The surface that the binder covers on this target, a DUF2141 domain-containing protein from Flavobacteriaceae, is made of loops. One stretch presents a phenylalanine, an isoleucine and a glycine, and another a lysine and a second phenylalanine.

The target sequence is: MKYLFLFLIVLSLNTYAQNEQLVLSIDNITKIKGTIEVGVFNKSDGFLEKNTAIKNYSIPVNNHTLIYTIKDLPEGDYAISMYQDINEDKKCNLNFIGVPKEPYAFSNNVKPKFSAPNFEECKFRLEKKTKLSISLLE

The binder is a helical miniprotein of 71 residues, and it starts as: SEDLEEYREMLKTLRDGVEDAAKDPKYIKSGETLFKRFEQKMKDSPNYTEEILKEYLELKEEFEEIVRANQ

Structure prediction before any mutation:
Amino acid sequence: MKYLFLFLIVLSLNTYAQNEQLVLSIDNITKIKGTIEVGVFNKSDGFLEKNTAIKNYSIPVNNHTLIYTIKDLPEGDYAISMYQDINEDKKCNLNFIGVPKEPYAFSNNVKPKFSAPNFEECKFRLEKKTKLSISLLE
Amino acid sequence: SEDLEEYREMLKTLRDGVEDAAKDPKYIKSGETLFKRFEQKMKDSPNYTEEILKEYLELKEEFEEIVRANQ
């Protein structure tokens, strides 16, 4: 009985763990093909480098606009990069200014001119329920 | 060819970068990065024309003058 009561307390504490909700509204998808490959970053060091995203998501493209909800991130500051993997090879080839050759986007709809953006330009705060509208660039 | 078209697009971007650096020194660092990438591309894919090389060298000299003027 004593250990059963303690076990129930531990279970109830786990039910109070907050799961923030990030709603991505992705538009300007001109080709209904492949997947949107989403990378999430939580620090400037290693931003946009291979294998440095803290989470990755793969969203099938079935419309010119997609809604995708991320529920497994705690409250905090993040930046998002994405590209449309049209041929589904999971490869992100970069152009001369260091952005994807396939359709791409960053949080805050940063539009690169001469270089990929930095983390601070793409940074947003995730709290309770956060919605981002992100438009693909070609 | 695809490489020659890519070189022409890269030259346009480089030219725009030099023009912006001439107007505002904050673009000098990104301009330096573009020149380094162009040089690496020329090393990796040496199929550029003499015209492409000449334009690159002209832009590089112009950019180096901008850098010196802001030191």
């Amino acid at each position: 009985m004593k250990y059963l009561f303690l076990f129930l307390i531990v279970l109830s504490l786990n039910t109070y763990a907050q799961n923030e909700q990030l709603v991505l509204s992705i538009d300007n998808i001109t080709k209904i093909k492949g997947t949107i490959e989403v990378g999430v970053f939580n620090k400037s060091d290693g931003f946009l480098e291979k294998n440095t995203a803290i989470k990755n998501y793969s969203i099938p493209v079935n419309n010119h606009t997609l809604i995708y909800t991320i529920k497994d991130l705690p409250e905090g500051d993040y930046a998002i990069s994405m590209y449309q993997d049209i041929n589904e090879d999971k490869k992100c080839n970069l152009n001369f200014i260091g952005v994807p050759k396939e359709p791409y986007a960053f949080s805050n709809n940063v539009k690169p001119k001469f270089s990929a953006p930095n983390f601070e330009e793409c940074k947003f705060r995730l709290e309770k329920k956060t919605k981002l509208s992100i438009s693909l660039l070609e | 060819s695809e490489d020659l078209e890519e070189y022409r697009e890269m030259l346009k971007t480089l030219r725009d970068g030099v023009e912006d650096a001439a107007k505002d020194p904050k673009y000098i660092k990104s301009g330096e990065t573009l020149f380094k990438r162009f040089e690496q591309k020329m090393k990796d894919s040496p199929n550029y024309t003499e015209e492409i090389l000449k334009e690159y060298l002209e832009l590089k000299e112009e950019f180096e003058e901008i850098v010196r003027a802001n030191q």

The structures here are computed rather than measured, so read every effect on binding as a prediction. The target's loop residues are Phe96, Ile97, Gly98, Lys113 and Phe114, and the starting binder cannot be placed on the target with any confidence. Each design is made from the best one so far, which I call the template.

The first design makes two edits in the binder's first helix, histidine in place of Thr13 and isoleucine in place of Gly17. With no reliable starting pose, neither old residue has contacts we can assign. The predicted hold on the target is tighter, and this becomes the template. His13 now lies against the target's Phe96 and Ile97, and Ile17 against its Phe114. Isoleucine offers an aromatic ring a hydrophobic surface that glycine cannot, but the edits arrive together, so this comparison credits neither one alone.

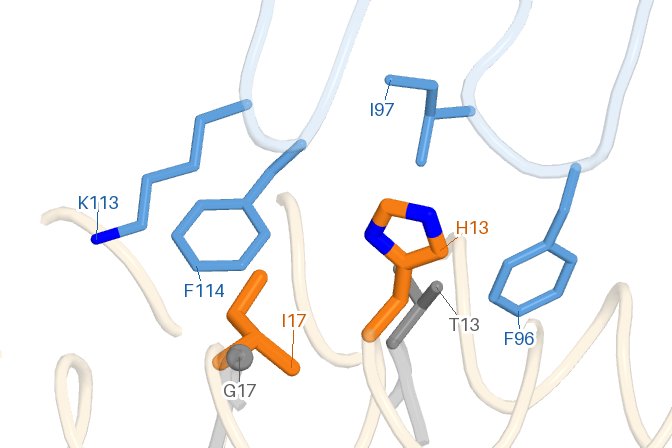
Histidine in place of Thr13 and isoleucine in place of Gly17, with old side chains in gray, new ones in orange, and the target's Phe96, Ile97, Lys113 and Phe114 in blue. Each close-up shows one of several predicted models, with close polar atoms joined by dashes; the text goes by what most predictions agree on, which may be fewer bonds.

In the binder's second helix, the next design has tyrosine in place of Phe38, whose ring rests against the target's Phe96. Predicted affinity goes sharply down, and the template keeps its phenylalanine. The variant has no dependable pose to inspect. Since the only addition is a hydroxyl, I suspect there is either no room for it or no partner to repay the cost of burying it.

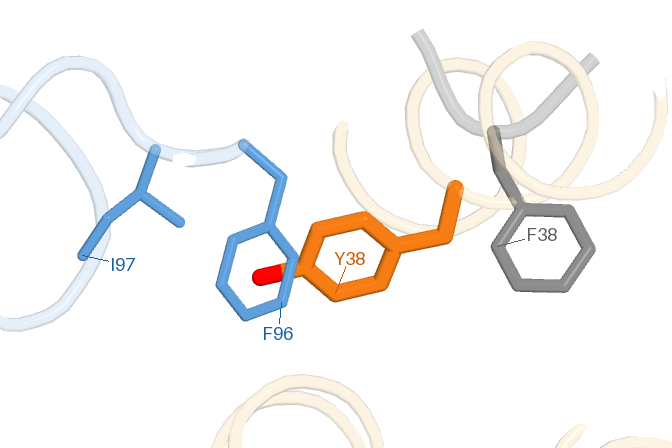
Tyrosine in place of the binder's Phe38, with the target's Phe96 and Ile97.

Tyrosine in place of Leu34 comes paired with leucine in place of Arg37. In the template, Leu34 reaches the target's Phe96, Ile97 and Phe114, while Arg37 lies along Phe96 and hydrogen-bonds to its backbone. This variant's computed affinity sinks far below the template's, and both edits are dropped. The binder can no longer be placed reliably. Leucine's side chain cannot make that hydrogen bond, and tyrosine may crowd the space between the loops; either could be responsible.

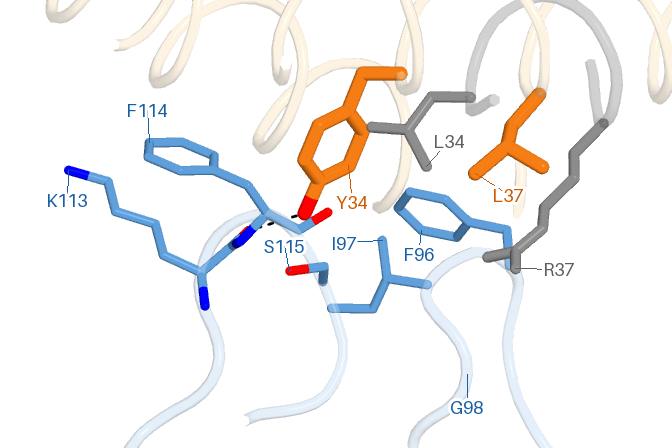
Tyrosine in place of the binder's Leu34 and leucine in place of its Arg37, with the target's Phe96 to Gly98 and Lys113 to Ser115.

Asparagine in place of Leu34 changes only the binder side chain that spans the target's Phe96, Ile97 and Phe114. The modelled hold is much looser, so Leu34 stays. No convincing complex emerges. Asparagine is not far from leucine in size, which points to polarity as the likely trouble: an amide gives up its water to sit among hydrophobic side chains and gets little back.

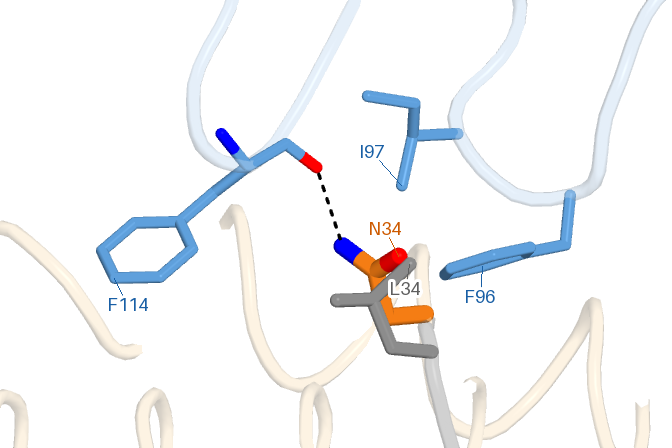
Asparagine in place of the binder's Leu34, with the target's Phe96, Ile97 and Phe114.

Another single edit puts glycine in place of Arg37, the binder residue that leans on the target's Phe96 and hydrogen-bonds to its backbone. Predicted affinity is down, and the template is unchanged. Again the pose is uncertain. Glycine has no side chain for either interaction, and its flexibility tends to destabilize a helix, so the cost may come from the binder's fold as well as the interface.

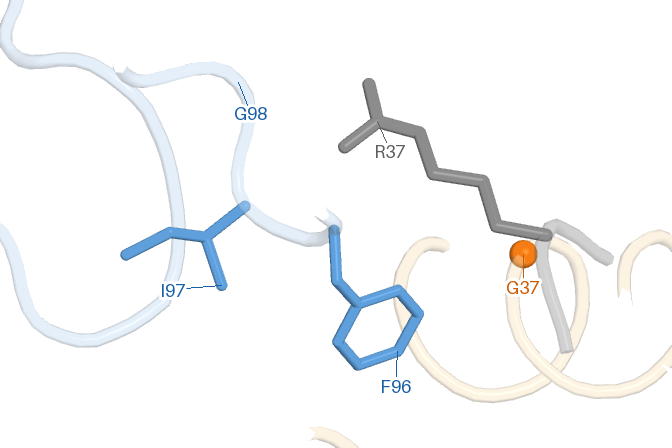
Glycine in place of the binder's Arg37, with the target's Phe96, Ile97 and Gly98.

Back on the first helix, we have isoleucine in place of Leu14, which touches the target's Phe96. The variant's affinity is expected to stay about level with the template's, and leucine is retained. Ile14 meets the same ring. The two side chains share their volume and hydrophobic character, and moving the branch point apparently matters little here.

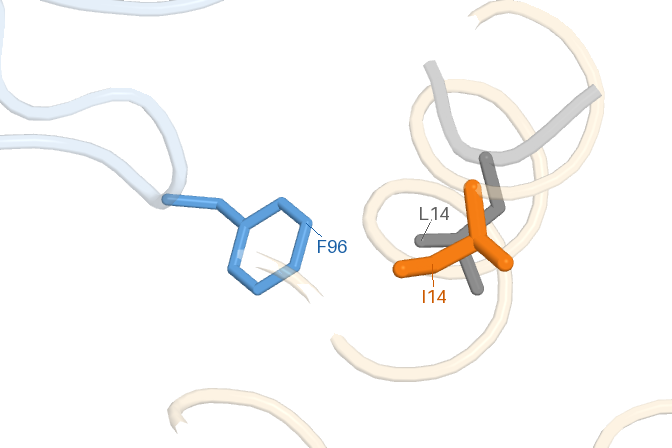
Isoleucine in place of the binder's Leu14, with the target's Phe96.

The next design has alanine in place of Ser30, a second-helix residue that only grazes the target's Phe114. The predicted hold tightens, and Ala30 joins the template. The alanine is just as marginal a neighbour of Phe114, so the contacts do not explain the gain. Alanine does favor a helix more than serine, and it may steady the segment leading to the binder's Leu34.

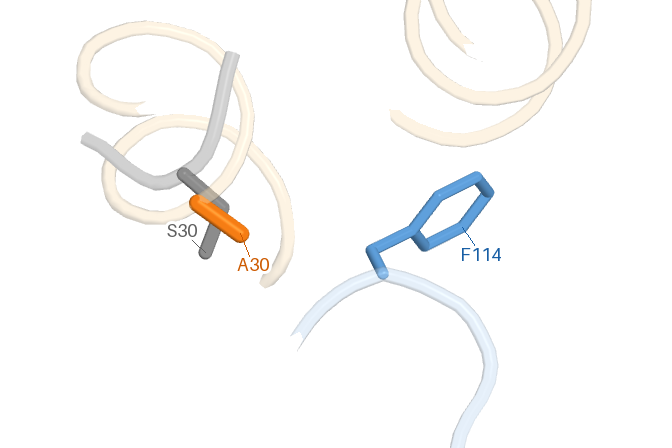
Alanine in place of the binder's Ser30, with the target's Phe114.

Methionine in place of Leu14 is then combined with tyrosine in place of Leu34. Both leucines touch the target's Phe96, and Leu34 also meets its Ile97 and Phe114. Computed affinity is down by a wide margin, and neither edit is kept. There is no trustworthy pose. Both designs with Tyr34 have now fared badly, which makes me suspect the bulky ring, though it has a companion edit each time and methionine may contribute here.

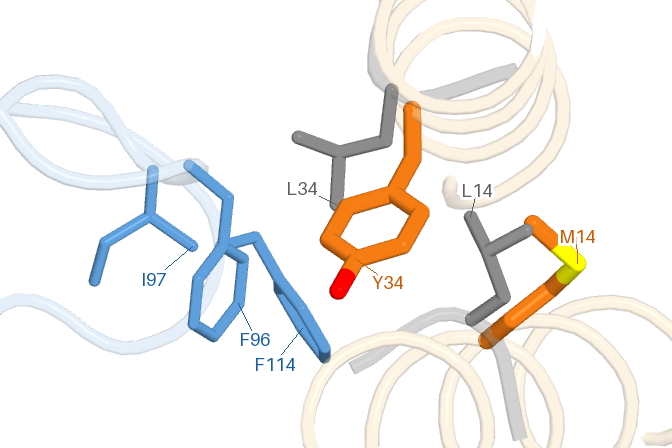
Methionine in place of the binder's Leu14 and tyrosine in place of its Leu34, with the target's Phe96, Ile97 and Phe114.

Now take alanine in place of both Arg37 and Phe38. These binder neighbours sit against the target's Phe96, with the arginine also bonding to its backbone. The variant's predicted affinity falls far below that of the template, which keeps both residues. The binder has no well-defined position on the target. Alanine suits a helix, so the missing packing and hydrogen bond are likelier causes than a weakened helix, although I cannot divide the loss between the two sites.

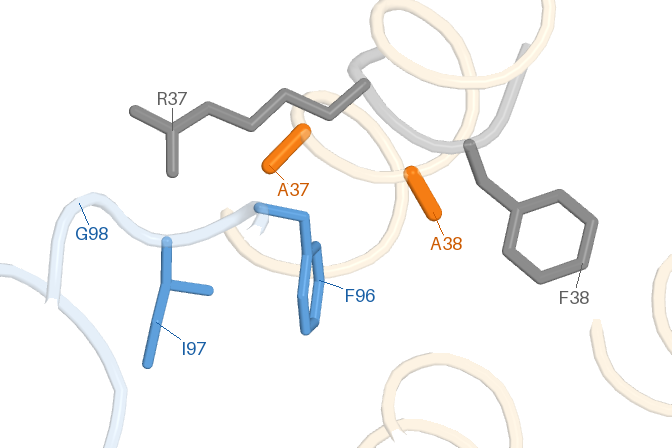
Alanine in place of the binder's Arg37 and Phe38, with the target's Phe96, Ile97 and Gly98.

Threonine in place of His13 restores the starting residue at a spot where histidine contacts the target's Phe96 and Ile97. The modelled hold is much tighter, and the template now carries Thr13 along with Ile17 and Ala30. Threonine keeps the contact with Phe96 and trades Ile97 for Phe114. Its compact, branched side chain may let both target rings settle against the first helix. In hindsight, the first design's gain probably came from Ile17, in spite of the histidine.

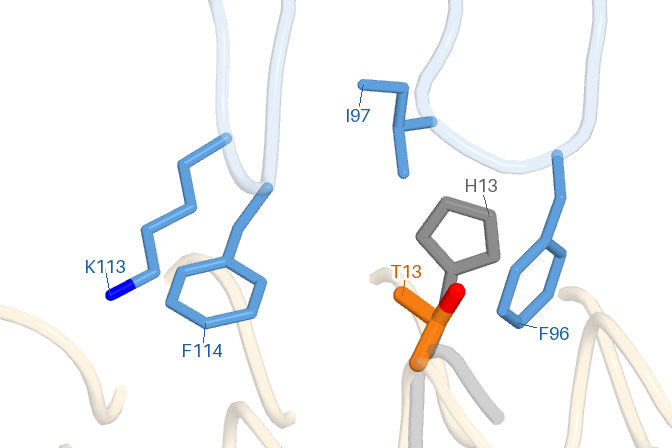
Threonine in place of the binder's His13, with the target's Phe96, Ile97, Lys113 and Phe114.

On this template comes alanine in place of Leu14, one of the side chains around the target's Phe96. Predicted affinity drops steeply, and the leucine stays. The complex is too uncertain to read contacts from. Given that isoleucine was tolerated, the position seems to need hydrophobic bulk, and a methyl group probably leaves a gap beside the target's ring or within the binder itself.

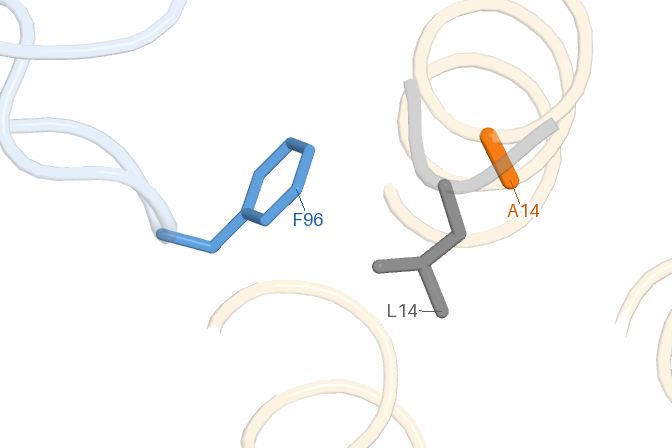
Alanine in place of the binder's Leu14, with the target's Phe96.

Next is asparagine in place of Ile17, which lies against the target's Phe114. This variant's affinity is predicted to sink far below the template's, so Ile17 is kept. The variant finds no reliable pose of its own. A polar amide is presumably a poor substitute for hydrocarbon next to a phenyl ring, which also fits the uncertain placement of the starting binder, with glycine here.

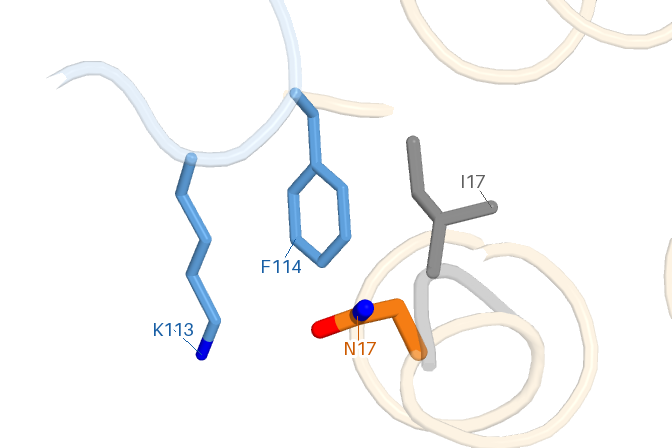
Asparagine in place of the binder's Ile17, with the variant laid onto the template's pose beside the target's Lys113 and Phe114.

Two first-helix edits follow, glycine in place of Thr13 and tryptophan in place of Asp20. Thr13 touches the target's Phe96 and Phe114, while Asp20 forms a salt bridge with its Lys113 and also meets Phe114. The computed hold is much looser, and the template stands. Gly13 only brushes the two rings, and Trp20 lies against Lys113 and Phe114 with no charge to pair with the lysine. Thinner packing, a more flexible helix and the lost salt bridge are all plausible causes, and this design does not separate them.

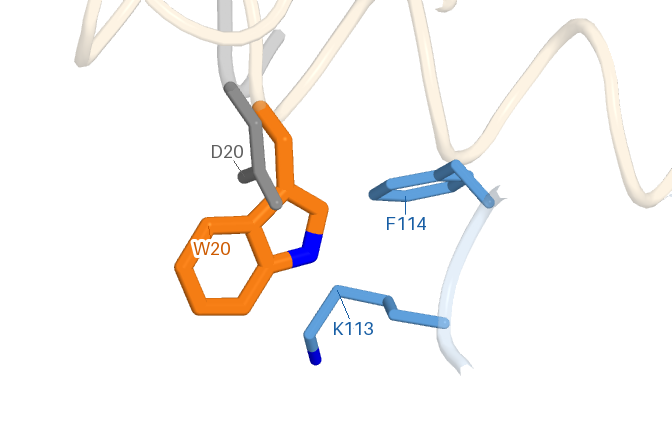
Tryptophan in place of the binder's Asp20, with the target's Lys113 and Phe114.

Nearer the binder's amino terminus, we have alanine in place of Met10, another neighbour of the target's Phe96. Predicted affinity is far down, and the edit is discarded. Ala10 still touches Phe96 and now Ile97 too, but the interface rearranges around it. The binder's Glu6 and Tyr7 pick up Phe96, and Glu6 forms a salt bridge with the target's Lys101, while the binder's Thr13, Leu14 and Leu34 all lose Phe96. My reading is that the long methionine keeps that ring seated among its usual partners, and the new contacts do not make up for the shift.

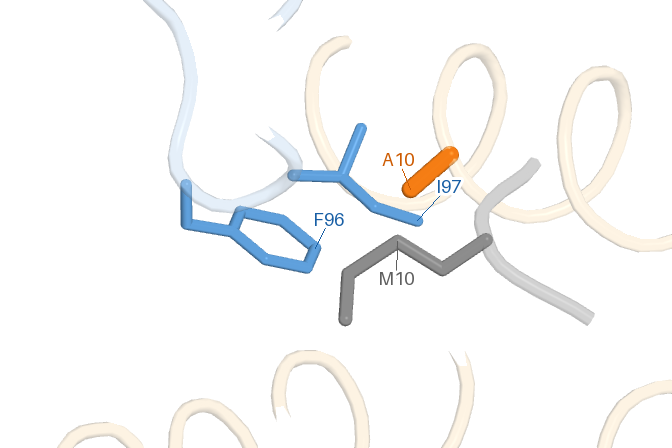
Alanine in place of the binder's Met10, with the target's Phe96 and Ile97.

On the second helix, valine goes in place of Tyr27, which contacts the target's Phe114. The variant's modelled affinity stays roughly level with the template's, and tyrosine remains. Val27 also reaches Phe114. A smaller aliphatic side chain seems to serve about as well, so this contact probably does not depend on pairing two aromatic rings.

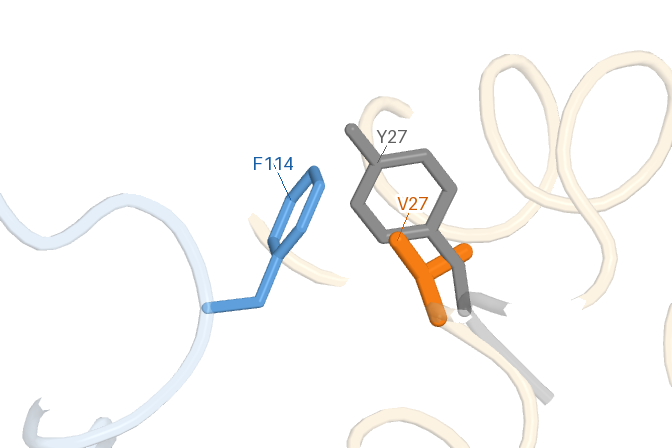
Valine in place of the binder's Tyr27, with the target's Phe114.

Leucine in place of Thr13 alters a binder residue that touches both Phe96 and Phe114 of the target. The predicted hold loosens greatly, and threonine is kept. Leu13 contacts Phe96 but not Phe114. Histidine also missed Phe114, so the larger side chains may keep the two rings from fitting around this position together. Extra hydrophobicity does not appear to compensate for shape.

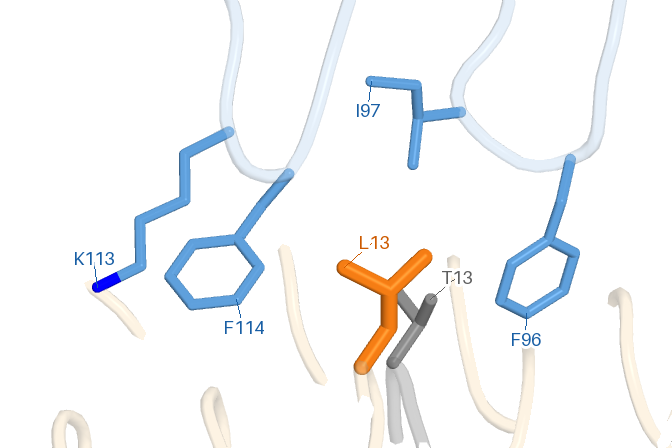
Leucine in place of the binder's Thr13, with the target's Phe96, Ile97, Lys113 and Phe114.

Another design puts glutamate in place of Leu34, where the binder meets the target's Phe96, Ile97 and Phe114. Computed affinity goes down heavily, and the template keeps its leucine. No credible pose results. Burying a carboxylate among nonpolar side chains should be costly, in line with the result for asparagine.

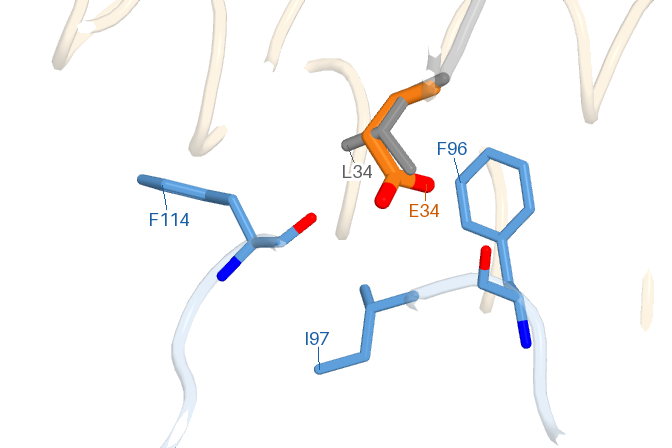
Glutamate in place of the binder's Leu34, with the variant laid onto the template's pose beside the target's Phe96, Ile97 and Phe114.

The best design overall is: SEDLEEYREMLKTLRDIVEDAAKDPKYIKAGETLFKRFEQKMKDSPNYTEEILKEYLELKEEFEEIVRANQ

It differs from the start only by isoleucine in place of Gly17 and alanine in place of Ser30. It is predicted to bind far better than the starting design, and its interface is modelled with confidence.

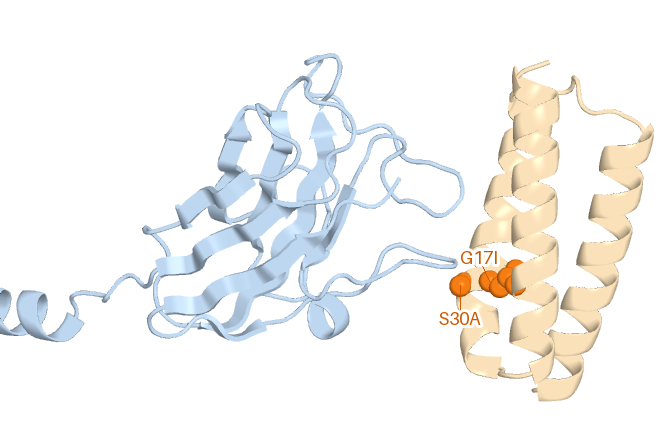
The whole final complex, with the target in pale blue, the binder in pale orange, and the side chains that differ from the start, Ile17 and Ala30, as orange spheres.

What the predictions favor against this target is a closely fitted, mostly hydrophobic surface for its two loop phenylalanines. Around the target's Phe96, the binder does best with a long methionine at 10, leucine or isoleucine at 14, phenylalanine at 38, and an arginine at 37 that can hydrogen-bond to the loop backbone. Around the target's Phe114, the predictions favor a hydrophobic isoleucine at binder position 17 and accept tyrosine or valine at 27. The binder's Asp16 and Asp20 also touch that ring, and Asp20 pairs with the target's Lys113, though neither aspartate is tested alone. Between the rings, a compact threonine at binder position 13 and a leucine at 34 each reach both loops, and alanine is preferred to serine at 30, on the edge of the interface.

The predictions argue against polar side chains at binder positions 17 and 34, a negative charge at 34 and probably tyrosine there too. They also disfavor histidine or leucine at 13, an added hydroxyl at 38, and cutting back the side chains at 10, 14 or 37.